# Mutating a minibinder against beta-hydroxyacyl-ACP dehydratase

The target was a bacterial beta-hydroxyacyl-ACP dehydratase.

Target sequence: MRYLLVDRVTGWEAGRFMEGVKNVTLSEDFLEHHFPRFPVMPGSLLVEALAQLAGWLEGAGTGFKSWLLLERVRSVKYYGFALPGDQVALRVEAAGEEEGLRLFKGVAAVEGKRRAVADFAARAVALADYEDPEEQRARFRVLRREAPFPEAMQ

Starting minibinder: MNLKPKKQTSLDFSPSEAEGASLKATEIYEALDEDGNPVTVKIELLKPAKPFAIFKPVKITVTPQ

The two are predicted to dock like this:
Amino acid sequence: MRYLLVDRVTGWEAGRFMEGVKNVTLSEDFLEHHFPRFPVMPGSLLVEALAQLAGWLEGAGTGFKSWLLLERVRSVKYYGFALPGDQVALRVEAAGEEEGLRLFKGVAAVEGKRRAVADFAARAVALADYEDPEEQRARFRVLRREAPFPEAMQ
Amino acid sequence: MNLKPKKQTSLDFSPSEAEGASLKATEIYEALDEDGNPVTVKIELLKPAKPFAIFKPVKITVTPQ
């Protein structure tokens, strides 16, 4: 099952950075175990959201030929929950490569206060092995909510 | 189970031994149980090796404090 943790892309530059948001709702599937009467978005899923955002950066930057699989979290600092009703601001920055893995620094924040900061590594894979690249390209346009006709990409 | 989390006190990631999973996450919470007694909650999650398959809980342990 596909679970999307990036609701909007608010800025990006290929090979450099991407910014986006996750809006936390009361209907999130992950609330089943985090916690039925006291819903929170846990730190593990804040890191997952950052990893998905890095995937969007790689996808958009490669014409949706390449994607990223989270392979290692090198460090994480955790500051607190995101709650239903929060908009989590997400930012990832490319931080080079090491041993064939793409490196990233990520920050998740709510109302300007950090909730998680992570350094993580991901493996580049062929997007077509996992998803239809045309569907992902179309979804990226929805996430951008920008000009209706982006410049040529390929 | 109706646990009231107070805070998540740790978040750790490690390699997964499970087939088809790339990572394991371990979350530790301080919480209250249904009677208001303090407990520690440990949630272990696996990340499938797929772009949009998120960390999912596979084990939950509740220990009195």

All structures and binding effects described here are computed predictions, not measurements.

## 1. L3P, A53M, K56H

In the starting binder, our baseline, Leu3 rested on the target's Phe35, Ala53 grazed Glu48, and Lys56 formed a salt bridge with Asp29. Predicted affinity decreased sharply, and the mutations were dropped. No reliable pose emerged, though histidine, usually uncharged, was probably a poor partner for aspartate.

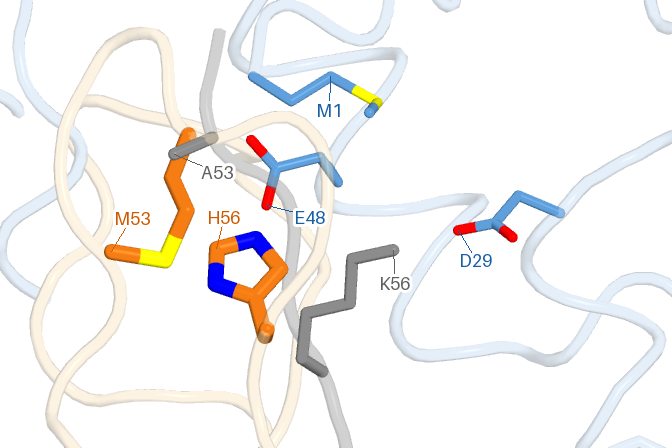
K56H and A53M overlaid on the baseline pose near target Met1, Asp29 and Glu48, with old side chains gray, new ones orange and target residues blue. Only one of the repeated predictions is pictured each time, with dashes for its possible hydrogen bonds; some don't hold up in repeat predictions, and the text doesn't count them.

## 2. V41I, F52W, A53I, I60L

The binder's loop residue Phe52 nestled among target Arg2, Leu4, Gln52, Trp56, Trp67, Glu131 and Gln136. Val41 and Ala53 skimmed target Phe35 and Glu48, respectively, and Ile60 lay against His33. This design underperformed in silico and was discarded.

Ile41 reached target Phe38 and Ile53 reached Met1, but Leu60 had no steady partner. Trp52 lost target Gln52 and Trp56, suggesting that the larger ring fitted less well.

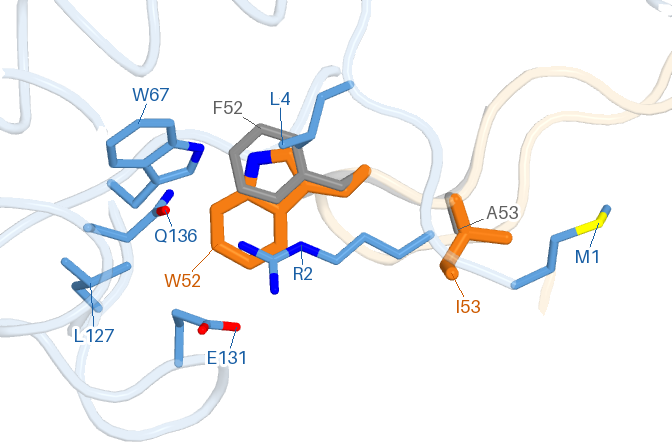
F52W and A53I beside target Met1, Arg2, Leu4 and Trp67.

## 3. L3M, P5G, K50L, F52Y

Binder Leu3 and Pro5 both touched the target's Phe35, Pro5 also met Phe38, Lys50 brushed Leu69 and Tyr130, and Phe52 filled its pocket. A large predicted loss ruled the set out. The model could not place this binder confidently, leaving the cause unclear.

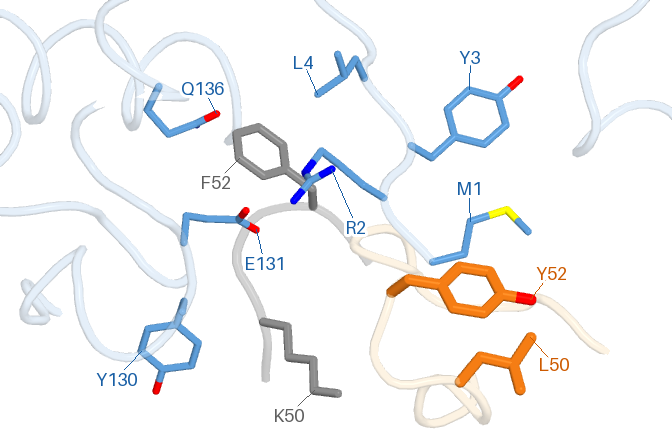
F52Y and K50L overlaid on the baseline pose near target Arg2, Leu4 and Tyr130.

## 4. L45N, K50F, F52L

The binder's Leu45 barely reached target His34 and Ser44, Lys50 lay near Tyr130, and Phe52 touched both Trp56 and Trp67. The design was inferior by the score, so the baseline stood.

Asn45 remained peripheral and Phe50 settled on target Tyr130. Leu52 reached neither tryptophan, so it may have underfilled the pocket.

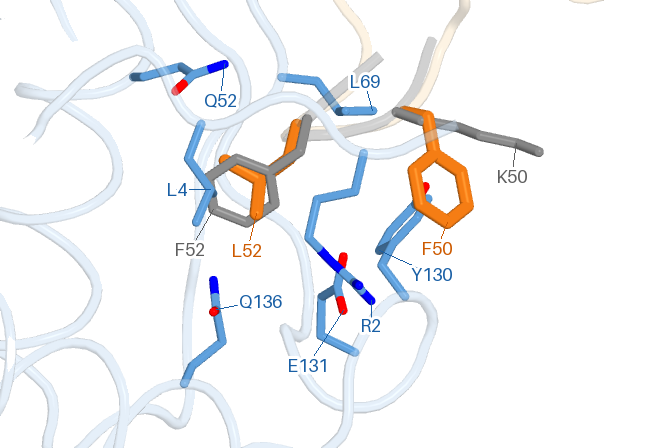
F52L and K50F with target Arg2, Leu4, Gln52 and Tyr130.

## 5. Q8N, E27D, P57F

Binder Gln8 hydrogen-bonded to target Tyr78 and the Gly43 backbone while lying against Tyr78 and Phe81. Glu27 bonded to target His34 and Ser44, and Pro57 touched His33. Predicted affinity decreased steeply, and nothing was kept.

Asn8 lost steady contact, Asp27 gave up target His34 while bonding to Gly43 and Ser44, and Phe57 moved onto His34. Shortening both polar side chains plausibly cost reach.

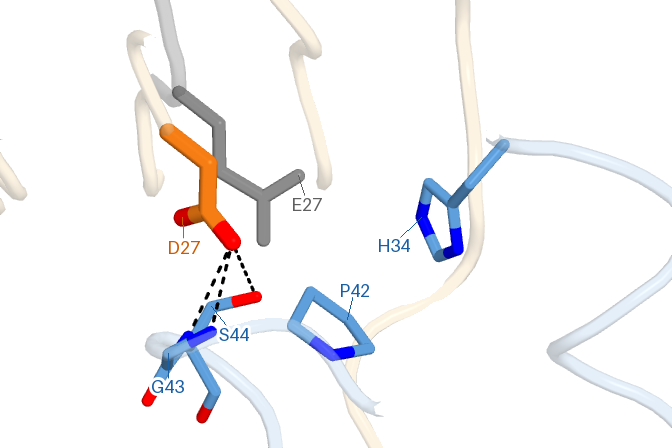
E27D near target His34, Pro42, Gly43 and Ser44.

## 6. L3G, K7Q, Q8H, K56Y

On the binder's first strand, Lys7 grazed target Phe81 and Gln8 bonded to Gly43 and Tyr78. Elsewhere, Leu3 covered target Phe35 and Lys56 paired with Asp29. The design underperformed heavily in silico and was set aside. It had no dependable pose, but glycine's lack of a side chain and the missing charge at 56 were both plausible costs.

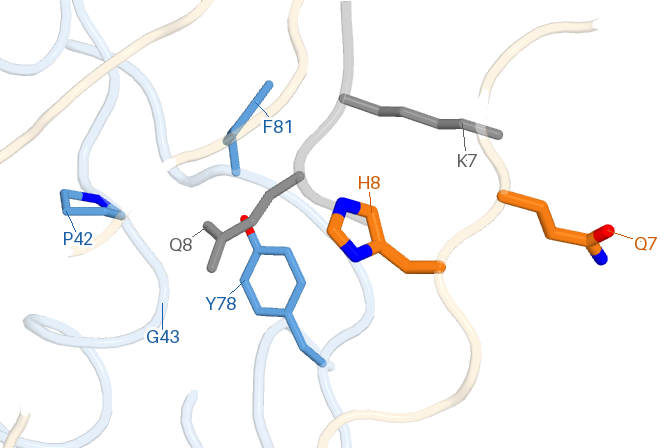
Q8H and K7Q overlaid on the baseline pose beside target Gly43, Tyr78 and Phe81.

## 7. A21G, K50T, P51V

Binder Ala21 had no steady partner, Lys50 skimmed target Leu69 and Tyr130, and Pro51 sat against those residues and Trp67. The result was a predicted loss, leaving the baseline unchanged.

Gly21 and Thr50 added no contacts, while Val51 traded target Leu69 for Glu131. Proline's rigidity may have helped shape the loop carrying binder Phe52.

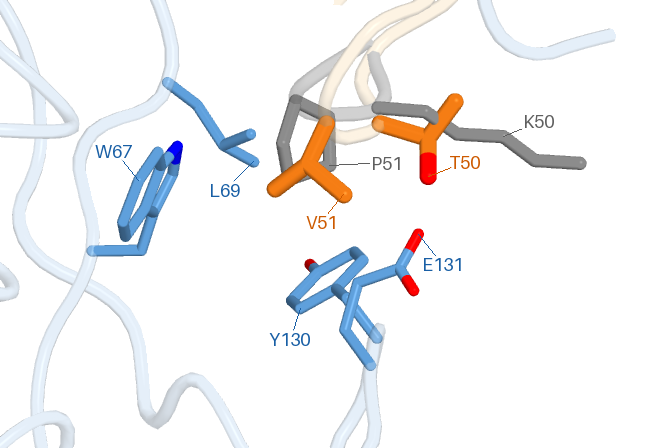
P51V and K50T with target Trp67, Leu69, Tyr130 and Glu131.

## 8. M1F, L3Q, L23I, E27V

The binder's Met1 was free of steady contacts, Leu3 and Leu23 touched target Phe35 and Leu70, respectively, and Glu27 bonded to His34 and Ser44. This design was far inferior by the score and went no further.

Ile23 added target Arg72, but Phe1 and Gln3 only brushed the surface. Val27 lost contact altogether, and its inability to form side-chain hydrogen bonds likely contributed.

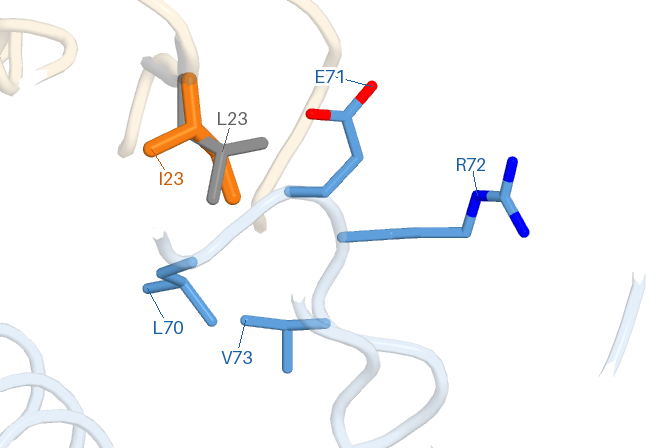
L23I beside target Leu70, Glu71, Arg72 and Val73.

## 9. Q8Y, K56E, P57Y, I60M

Binder Gln8 bonded to target Gly43 and Tyr78, Lys56 paired with Asp29, and Pro57 and Ile60 leaned on His33. A large predicted loss followed, so the baseline stayed.

Tyr8 kept the bond to target Gly43, Tyr57 stayed on His33, and Met60 only grazed His34. Glu56 had no steady partner, probably because the target's Asp29 repelled it.

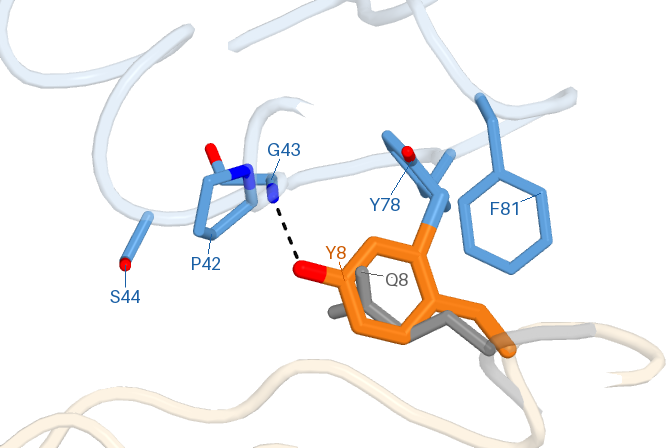
Q8Y among target Pro42, Gly43, Tyr78 and Phe81.

## 10. L3I, E27Q, L45Q

Binder Leu3 touched target Phe35, while Glu27 bonded to His34 and Ser44, which the binder's Leu45 barely reached. Predicted affinity decreased greatly, and the set was rejected. The pose was too uncertain to explain why, although glutamine would have removed the charge at 27.

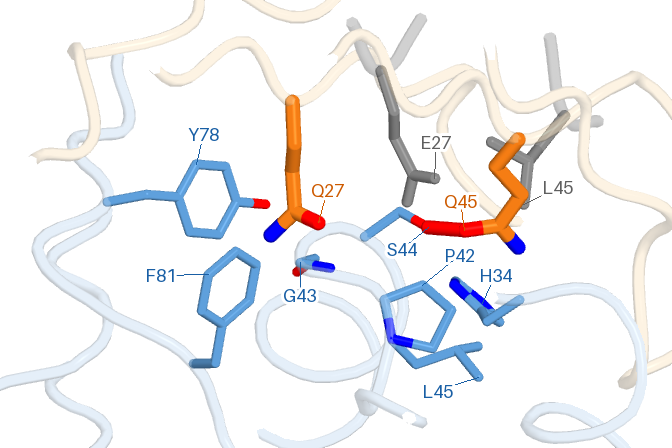
E27Q and L45Q near target His34, Pro42 and Ser44.

## 11. K6H, Q8A, F13Y

Along the binder's first strand, Lys6 brushed target Phe81, Gln8 bonded to Gly43 and Tyr78, and Phe13 covered Val47, Val73 and Val76. The design underperformed in silico and was dropped.

His6 lost contact, and Ala8 touched target Tyr78 and Phe81 without hydrogen bonds. Tyr13 kept the same valines, but its hydroxyl may have suited that greasy patch poorly.

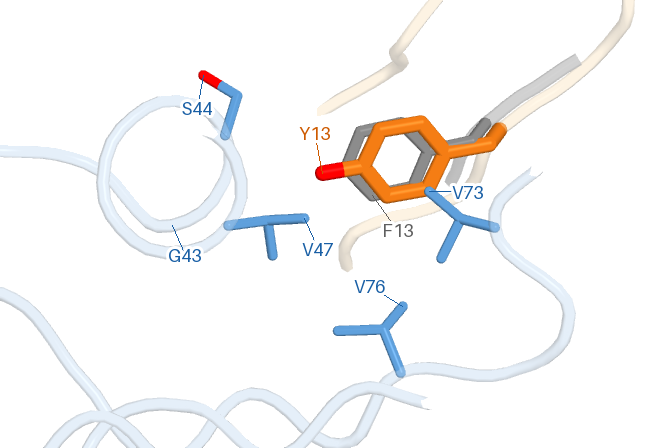
F13Y against target Val47, Val73 and Val76.

## 12. Q8W, L23H, P51F

Binder Gln8 lay against target Tyr78 and Phe81, Leu23 against Leu70, and Pro51 against Trp67, Leu69 and Tyr130. By the score, this design was far inferior, and it was not kept.

Trp8 extended to target Val76 and Ala116, Phe51 added Leu127 and Glu131, and His23 bonded to the Leu70 backbone. Meanwhile, binder Leu11 lost target Gly43 and Phe13 lost Val47, suggesting that the extra bulk displaced neighbors.

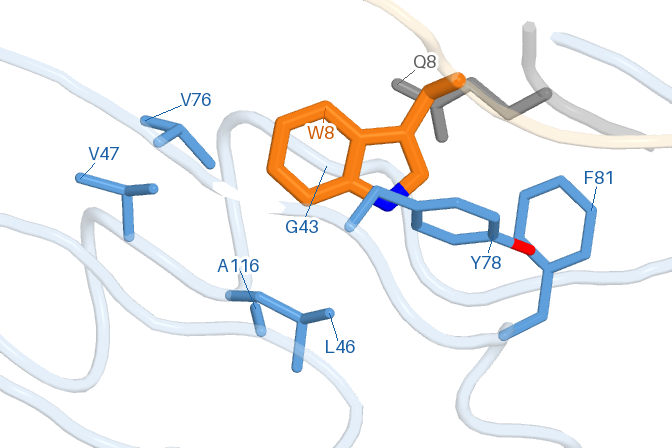
Q8W with target Val76, Tyr78, Phe81 and Ala116.

## 13. K4R, A49D, K50R, I60Q

The binder's Lys4 rested on target Phe38, Ala49 and Lys50 skimmed Leu69 and Tyr130, and Ile60 touched His33. Predicted affinity increased, and this design became the baseline.

Asp49 formed a salt bridge with target Arg123, and Arg50 lay against Tyr130. Arg4 stayed on target Phe38, while Gln60 barely met His33. The new charge pair was a plausible contributor, though no mutation was tested alone.

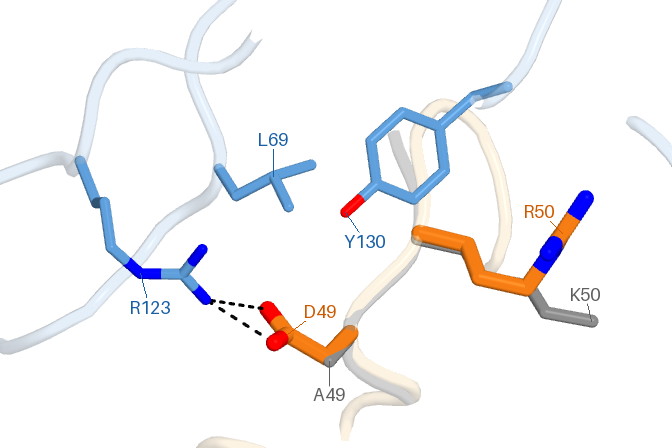
A49D and K50R with target Leu69, Arg123 and Tyr130.

## 14. R4K, L11F, R50F

In the new baseline, binder Arg4 touched target Phe38, Leu11 fitted against Gly43, Ser44 and Val76, and Arg50 met Tyr130. The combination gave a predicted loss and was discarded.

Lys4 and Phe50 kept the same partners. Phe11, however, shifted onto target Val47, Val73 and Tyr78, while binder Phe13 lost Val47 and Val76. The two rings probably competed for one patch.

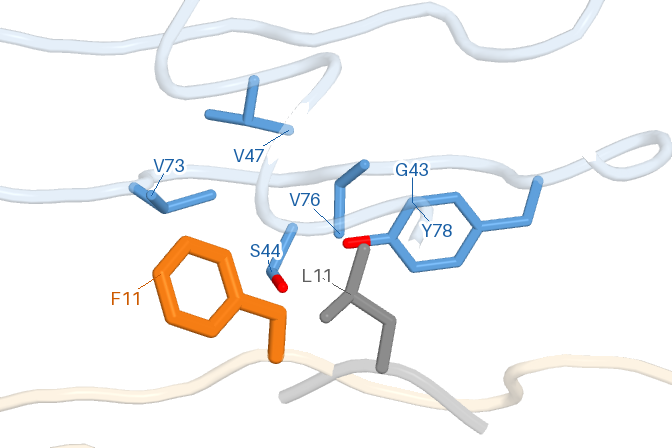
L11F near target Ser44, Val47, Val73 and Tyr78.

## 15. Q8Y, E27R, I43M, F52Y

Binder Gln8 bonded to target Gly43 and Tyr78, Glu27 bonded to His34 and Ser44, Ile43 touched His34 and Phe35, and Phe52 occupied its pocket. Predicted affinity decreased sharply, so the baseline held. No trustworthy pose was found, though the charge reversal at 27 and the added hydroxyl at 52 were possible causes.

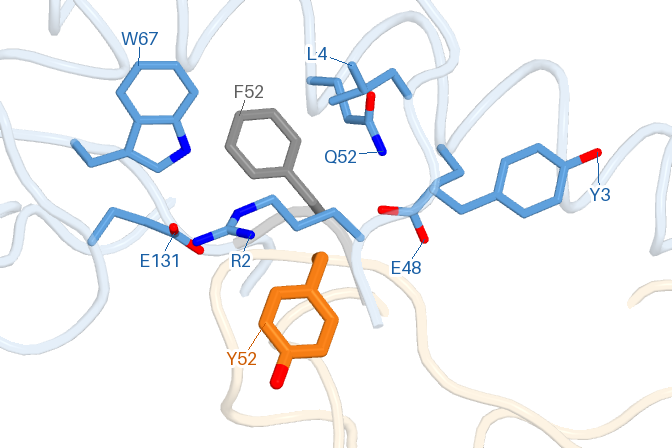
F52Y overlaid on the baseline pose among target Arg2, Leu4, Gln52 and Trp67.

## 16. Q8I, L45F, K56R

Binder Gln8 still bonded to target Gly43 and Tyr78, Leu45 grazed His34 and Ser44, and Lys56 now barely reached Asp29. This design outperformed the baseline in silico, and its mutations were kept.

Ile8 lay against target Tyr78 and Phe81, Phe45 met Pro42, and Arg56 restored the salt bridge to Asp29. Better nonpolar packing and charge pairing may together have outweighed the lost hydrogen bonds, which included binder Glu27's bond to target His34.

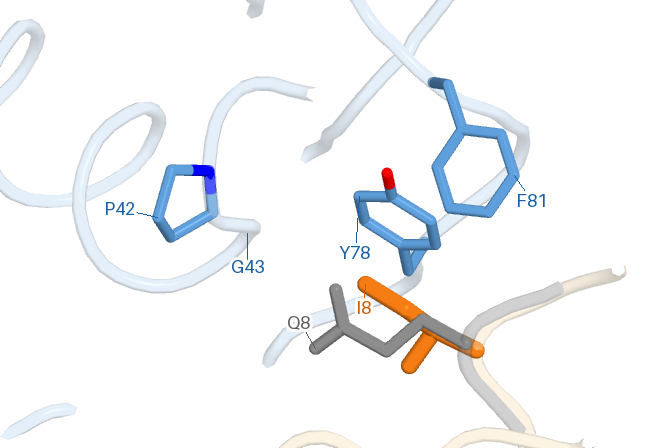
Q8I beside target Pro42, Gly43, Tyr78 and Phe81.

## What the predictions favor

Design 16 was the best overall, carrying K4R, Q8I, L45F, A49D, K50R, K56R and I60Q.

Final sequence: MNLRPKKITSLDFSPSEAEGASLKATEIYEALDEDGNPVTVKIEFLKPDRPFAIFRPVKQTVTPQ

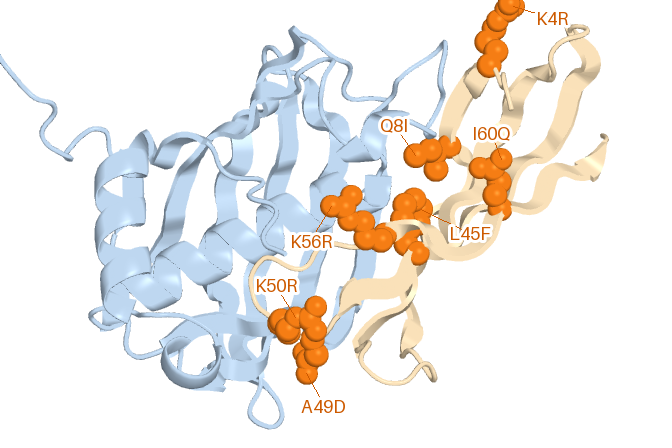
The final complex, with the target pale blue, the binder pale orange and the mutated side chains as orange spheres.

Because mutations came in groups, preferences at single positions are inferences. The predictions favor well-fitted nonpolar side chains across much of the interface. Binder Phe52 filled the pocket around target Leu4, Trp56 and Trp67, with Pro51 beside it and Ile54 and Phe55 against Glu48. Binder Leu11 and Phe13 covered the patch around target Val76, Ile8 met Tyr78 and Phe81, and Phe45 met Pro42. Binder Leu3, Pro5, Tyr29 and Ile43 gathered around target Phe35.

Among the binder's polar residues, the predictions favor glutamate at 27 for hydrogen bonds to target Gly43 and Ser44, and arginine at 50 against Tyr130. They also favor complementary charges: binder Lys47 with target Glu48, Asp49 with Arg123, and Arg56 with Asp29.

They argue against replacing binder Leu3, Glu27, Pro51 or Phe52, removing the positive charge at 56, or crowding positions 8 and 11 with aromatic rings. On this target, a larger side chain that touched more residues did not by itself mean stronger predicted binding.